Student: The target is a bacterial protein containing a DUF5615 domain, and the site is a mostly helical surface with an adjoining loop. The binder is an antibody Fv.

Target sequence: MKIWVDAQLPPTLASWLTETFGLEASALRDLGLRDAQDMEIFGAARAENVVIITKDSDFIDLVCRLGSPPQILWLTCGNVTNRNLRKLLMATLPNALEQLQQGEMIVEITNTP

Starting design: VH: QVQLQESGPGLVKPSETLSLTCTVSGFSITENFWHWVRQAPGKGLEWLGVIWLGGNTRYNTPFTSRLTISVDTSKNQFSLKLSSVTAADTAVYYCARLYEGAFDHWGQGTLVTVSS VL: EIVLTQSPDFQSVTPKEKVTITCRASQSISYFLHWYQQKPDQSPKLLIKHISTLESGIPSRFSGSGSGTDFTLTINSLEAEDAATYYCQQHDFFSDTFGQGTKLEIK

The predicted pose of the binder on its target:
């Protein structure tokens, strides 16, 4: 499973996902897609069959209209510190990734107990 | 200094439940992935399962019906229970931390013998 | 499920020789392939992570290489203290797997 981290998320999140979860993760800026339009990112992600981690509902709209791949991990936790984002992902990301592996097009992670 | 140490009974009767605890120092139990691995005498290493923040667990397929891993955050400990044990469950049991996809810290291991 | 098969199971070795241990995966592995050393009555010790990265404090005579399904641990000038059992391990986020082990003994 390949994961792409949206440019609006902390720039160190991809390396942290690798270090903490043992995941293959890349930041969009490191792929040369930092300034790309959402449709261009979507097309590249489809070609690579990746999961996009994003806060942006525009990727949700694209998947709903055009279908998977890519799959979307949608963060609806609002504005949080990097520390609190990492705590949320520690608790919730493994189960979310399992749902994605089972074929869910979109999995939401929110500030829920 | 990071240290992991297993504790629990060294002898368990067949059909009963094997129960072990790993005490962690030097790391917060809530910030890492905590694993159990075992080794039957003269045999190789066998991964059992993992626990992480929120009480979330994943078990190796042969153990899904018998294995329970739990955490006590107030004591910085995590535990293993293996039900319905047989002689095949006799092994040295290790707790370990996963970091960057590898087991970088291990407990000393504790031998558990399943015998009548 | 990924199966890791090591070769050889056992090798009798002479000090100062080059020793090569192989690990073959049943499926392609990208990054999370690691090597451990275990001496008698001791816990496993991480030697090499991510195919080729030496863990801190591990002698430079140890090296790792490989890609795809074929991976190698090399000891370039064997020391007597290197007599141990060596395990490869893969990490898939959904599971972890060990090879069956390779035992090295000194002649």

Tutor: Every structure and outcome here comes from computation, not from measurement. Residues are numbered sequentially along each chain, without an antibody numbering scheme. Each candidate is made from, and compared with, the best design so far, the incumbent.

Student: Does the heavy-chain L53G + light-chain H91Y candidate retain less predicted affinity than the starting design?

Tutor: Yes, far less. At the start, heavy-chain Leu53 rests against target Lys87, Met90 and Ala91, while light-chain His91 hydrogen-bonds to the backbone of target Phe21. Glycine removes a side chain and tyrosine adds bulk, but the candidate cannot be placed reliably, and neither replacement can be singled out.

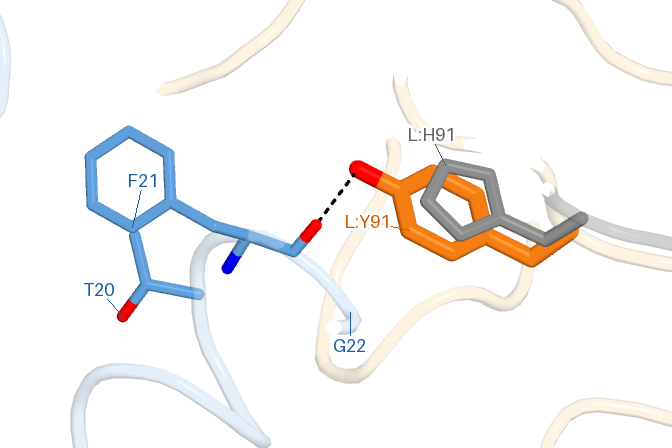
Light-chain H91Y near target Thr20, Phe21 and Gly22, with the old side chain gray, the new one orange and target residues blue. Each close-up shows one of several predicted models, with close polar atoms joined by dashes; some don't hold up in repeat predictions, and the text doesn't count them.

Student: Hypothetically, would heavy-chain Y99N + light-chain F93P make binding worse or better?

Tutor: Much worse, by prediction. Heavy-chain Tyr99 grazes target Glu19, and light-chain Phe93 lies against target Leu23 and Leu97. Losing both rings may cost nonpolar packing, though there is no dependable model of the new complex.

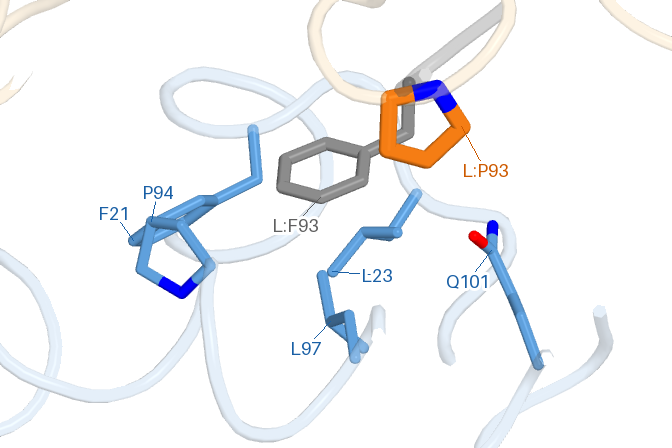
Light-chain F93P with target Leu23, Pro94 and Leu97.

Student: Which direction does predicted affinity move with heavy-chain F33Q + light-chain F32H?

Tutor: Downward. Heavy-chain Phe33 meets target Thr20, Phe21, Met90 and Pro94, and light-chain Phe32 covers target Gly22 and Leu23. More polar side chains plausibly suit these largely nonpolar surfaces less well, but their placement is uncertain.

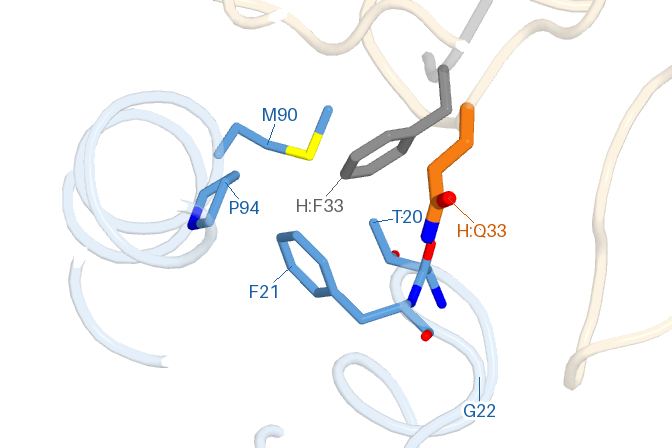
Heavy-chain F33Q with target Thr20, Phe21, Met90 and Pro94.

Student: Can you tell me whether heavy-chain E100S + light-chain F94V improves or worsens modelled binding?

Tutor: It improves it greatly, and this candidate becomes the incumbent. Heavy-chain Glu100 sits close to target Glu19, another negative charge. Serine removes that pairing and hydrogen-bonds to the target backbone at Glu19 and Thr20. Light-chain Val94 reaches target Pro94 and Glu98, whereas the phenylalanine has no consistent partner. Nearby contacts also rearrange. Charge relief and new packing may both help, but their shares cannot be separated.

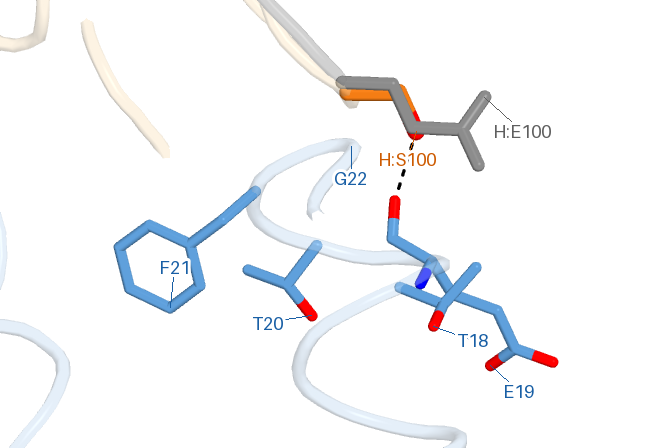
Heavy-chain E100S near target Glu19 and Thr20, with the old binder laid onto the new pose.

Student: Is heavy-chain R58L + light-chain D92N expected to retain less affinity than the incumbent?

Tutor: Yes, much less. Heavy-chain Arg58 forms a salt bridge with target Glu98 and a hydrogen bond with target Asn95, while light-chain Asp92 only brushes target Gln101. Leucine's side chain can make neither of arginine's bonds, a likely cost, although the replacements come together and the resulting pose is unresolved.

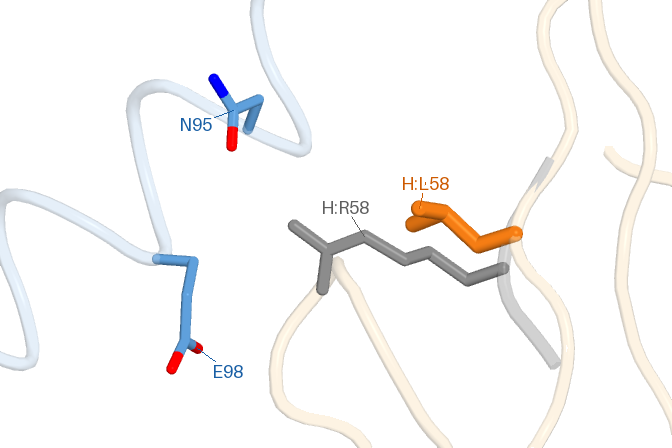
Heavy-chain R58L with target Asn95 and Glu98.

Student: Would heavy-chain Y99I + light-chain F32Y make predicted binding worse or better?

Tutor: Worse. Heavy-chain Tyr99 contacts target Glu19 and Thr20, and isoleucine keeps only the latter. Light-chain Tyr32 gains hydrogen bonds to the target backbone at Phe21 and Gly22 but loses phenylalanine's contact with target Leu23. The added bonds apparently fail to repay the lost packing.

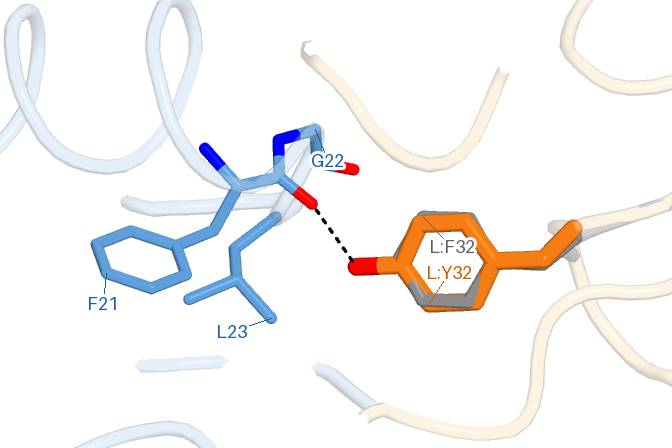
Light-chain F32Y with target Phe21, Gly22 and Leu23.

Student: Which way does computed affinity move with light-chain F93E?

Tutor: Sharply downward. The incumbent's light-chain Phe93 nestles against target Met1, Leu97 and Gln101. With glutamate, no trustworthy pose emerges. It probably suits this spot poorly because it lacks the ring's broad surface, and burying a charge is costly.

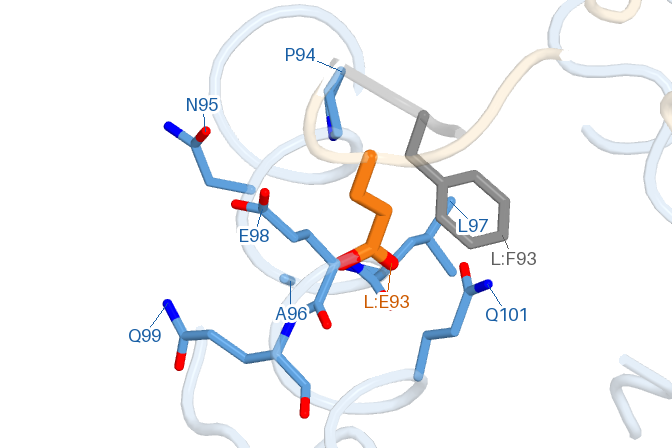
Light-chain F93E near target Leu97, Glu98 and Gln101, with the variant laid onto the earlier design's pose.

Student: Does light-chain Y31K improve or worsen predicted binding?

Tutor: It improves it, and the replacement is carried forward. Like the tyrosine, light-chain Lys31 hydrogen-bonds to the backbone of target Gly22, but it also lies against target Gly22 and Leu23. Lysine's long, flexible chain offers nonpolar surface as well as a polar tip, which may explain the gain.

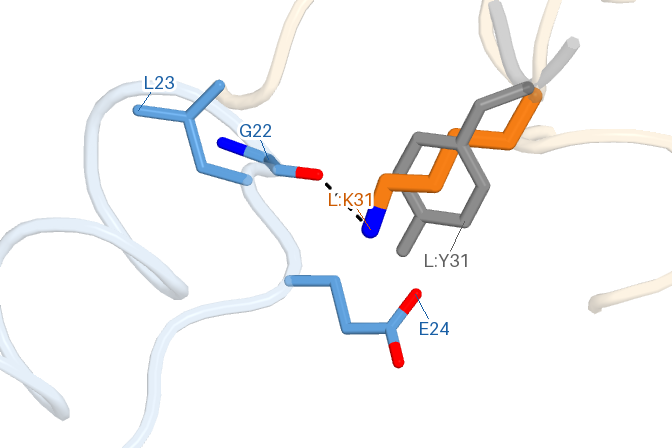
Light-chain Y31K with target Gly22, Leu23 and Glu24.

Student: Does heavy-chain E31D + light-chain F93Y retain less modelled affinity than the incumbent?

Tutor: Yes, far less. Heavy-chain Glu31 only skims target Met90, while light-chain Phe93 sits against target Met1, Leu97 and Gln101. An added hydroxyl may be hard to accommodate there, but the candidate's arrangement is uncertain, and the shorter acid could also contribute.

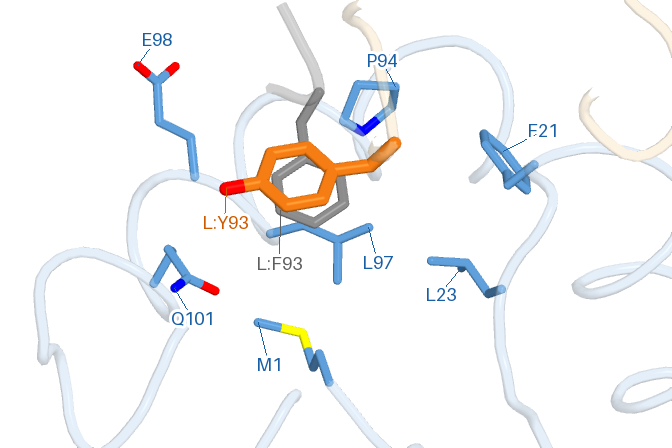
Light-chain F93Y with target Met1, Leu97 and Gln101.

Student: Hypothetically, would heavy-chain L53G alone make binding worse or better?

Tutor: Far worse, in the prediction. Heavy-chain Leu53 leans on target Lys87 and Ala91, whereas glycine scarcely reaches target Met90. The pose shifts, and heavy-chain Trp52 loses its contacts with target Ala91 and Asn95. In this background, new contacts with target Glu19 and Glu24 seem insufficient compensation.

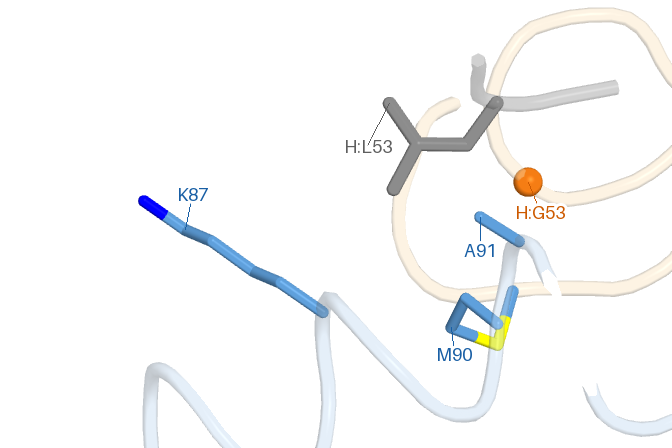
Heavy-chain L53G with target Lys87, Met90 and Ala91.

Student: Where does expected affinity go with heavy-chain Y99R + S100L?

Tutor: Steeply downward. Heavy-chain Arg99 trades tyrosine's packing against target Glu19 and Thr20 for a hydrogen bond to that glutamate's backbone. Heavy-chain Leu100 touches target Glu19 and Gly22 but lacks serine's bonds to the target backbone. Either exchange could spoil the loop's fit.

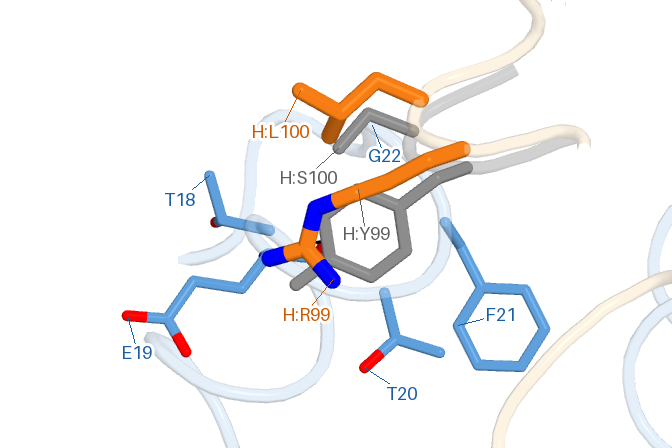
Heavy-chain Y99R + S100L with target Glu19, Thr20 and Gly22.

Student: Can you tell me whether heavy-chain Y99F improves or worsens computed binding?

Tutor: It worsens it greatly. The ring still meets target Glu19 but leaves target Thr20. Hydrogen bonding at heavy-chain Ser100 rearranges, and heavy-chain Trp52 loses packing against target Ala91 and Asn95. Tyrosine's hydroxyl has no evident target partner, so the contacts do not fully explain so large a drop.

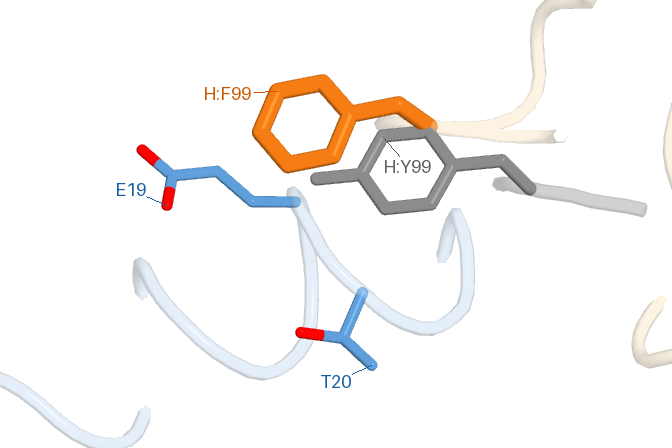
Heavy-chain Y99F with target Glu19 and Thr20.

Student: Does light-chain F93V leave less predicted affinity than the incumbent has?

Tutor: Yes, much less. Valine keeps contact with target Leu97 and picks up target Pro94, but no longer reaches target Met1 or Gln101. Heavy-chain Tyr99 and Ser100 also lose contacts with target Thr20. Being nonpolar seems insufficient here without phenylalanine's size and shape.

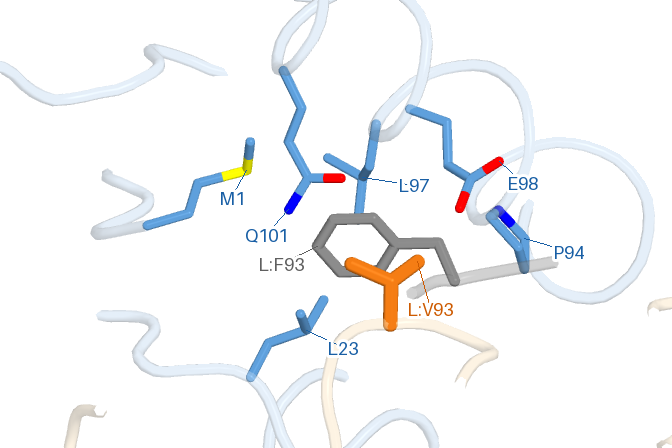
Light-chain F93V with target Met1, Pro94, Leu97 and Gln101.

Student: Would heavy-chain F33V + L53G make modelled binding worse or better?

Tutor: Better, and both replacements join the incumbent. Heavy-chain Phe33 contacts target Phe21, Met90 and Pro94, whereas valine meets target Thr20 and Met90. Heavy-chain Gly53 again gives up target Lys87 and Ala91. The pose shifts, bringing heavy-chain Trp52 and Leu98 onto target Phe21, and heavy-chain Asn56 onto target Pro94. Since L53G alone fares far worse, the smaller valine may permit a seating that phenylalanine obstructs. No candidate carries F33V alone, so whether glycine helps is unknown.

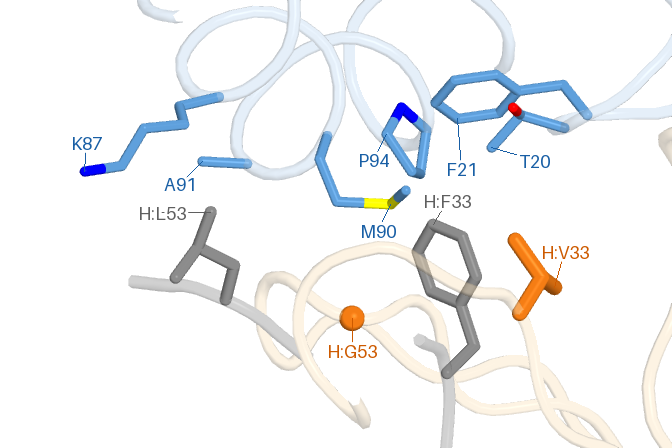
Heavy-chain F33V + L53G with target Thr20, Phe21, Met90 and Ala91.

Student: Which direction does predicted affinity move with light-chain V94L?

Tutor: It stays about where it is, so the incumbent stands. Valine touches target Gln101, while leucine touches target Glu98. Neighbouring light-chain Phe93 exchanges target Glu98 for target Leu23, which looks like a roughly even trade.

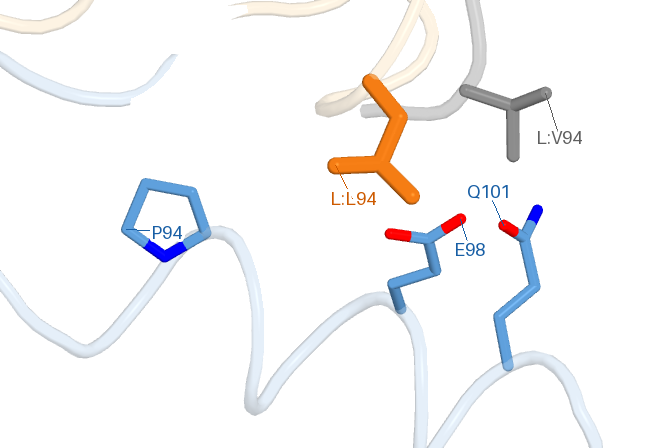
Light-chain V94L with target Pro94, Glu98 and Gln101.

Student: Is heavy-chain N56L expected to improve or worsen binding?

Tutor: Neither; it looks about neutral, and asparagine stays. Leucine keeps asparagine's contact with target Pro94 and extends to target Ala91 and Asn95. The broader contact brings no clear benefit, for reasons the model leaves open.

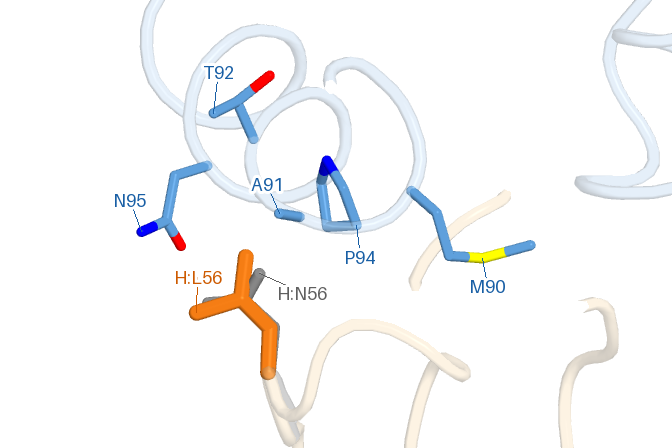
Heavy-chain N56L with target Ala91, Pro94 and Asn95.

Student: Does the heavy-chain V33E candidate retain less computed affinity than the incumbent?

Tutor: Yes, it retains less. Valine fits against target Thr20 and Met90, whereas glutamate makes only glancing contact with target Thr20 and Phe21. Heavy-chain Leu98 also comes away from target Phe21. A carboxylate is probably unwelcome in this largely nonpolar patch.

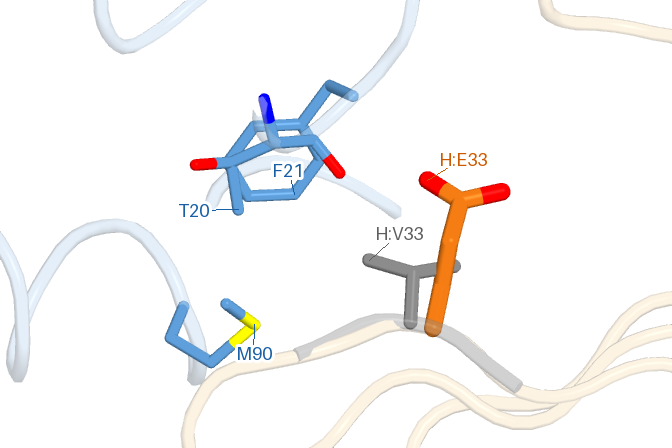
Heavy-chain V33E with target Thr20, Phe21 and Met90.

Student: Hypothetically, would heavy-chain L98D + light-chain F93T make binding worse or better?

Tutor: The prediction is far worse. Heavy-chain Asp98 loses leucine's contact with target Phe21 and finds no lasting substitute. Light-chain Thr93 hydrogen-bonds to target Gln101 but gives up the ring's packing against target Pro94, Leu97 and Glu98. Both remove nonpolar contact, and either may be responsible.

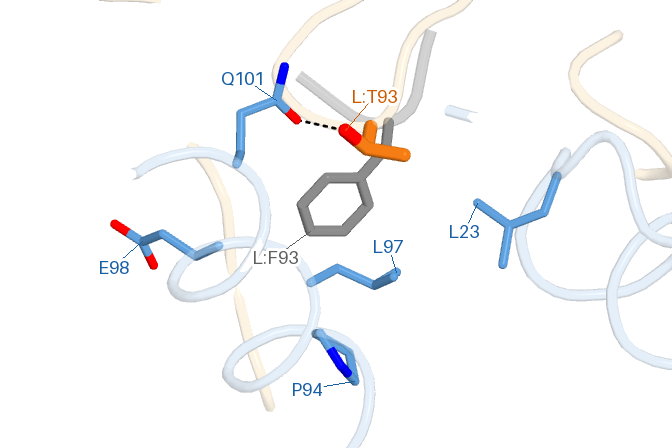
Light-chain F93T with target Pro94, Leu97, Glu98 and Gln101.

Student: Which design ranks best overall?

Tutor: The one carrying heavy-chain F33V + L53G + E100S and light-chain Y31K + F94V. Its interface is confidently modelled, and its predicted binding is far better than the start's.

Final design: VH: QVQLQESGPGLVKPSETLSLTCTVSGFSITENVWHWVRQAPGKGLEWLGVIWGGGNTRYNTPFTSRLTISVDTSKNQFSLKLSSVTAADTAVYYCARLYSGAFDHWGQGTLVTVSS VL: EIVLTQSPDFQSVTPKEKVTITCRASQSISKFLHWYQQKPDQSPKLLIKHISTLESGIPSRFSGSGSGTDFTLTINSLEAEDAATYYCQQHDFVSDTFGQGTKLEIK

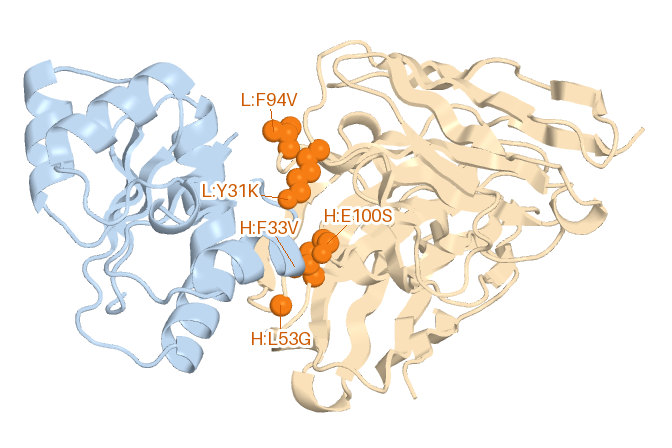
The whole final complex, with the target pale blue, the binder pale orange and side chains that differ from the start as orange spheres.

Student: What does this target want from a binder?

Tutor: The predictions favor nonpolar cover over target Phe21, Met90, Pro94 and Leu97, supplied by heavy-chain Val33, Trp52 and Leu98 and light-chain Phe93. That phenylalanine looks especially demanding: glutamate or valine alone is very costly, and every pair that replaces it also fares far worse.

Around this patch, they favor heavy-chain Arg58 pairing with target Glu98, and heavy-chain Tyr99 with a small, uncharged Ser100 beside target Glu19. On the light chain, Phe32 covers the target loop, His91 hydrogen-bonds to the target backbone, and Ser30 hydrogen-bonds to target Glu24. Light-chain Lys31 helps when introduced, although it is not among the final pose's main contacts. Heavy-chain position 56 and light-chain position 94 both tolerate leucine.

The predictions argue against acids facing the nonpolar patch and against replacing heavy-chain Tyr99, even with phenylalanine. An acid beside target Glu19 is probably best avoided too. They favor glycine at heavy-chain position 53 only together with valine at heavy-chain position 33, so those positions are best chosen jointly.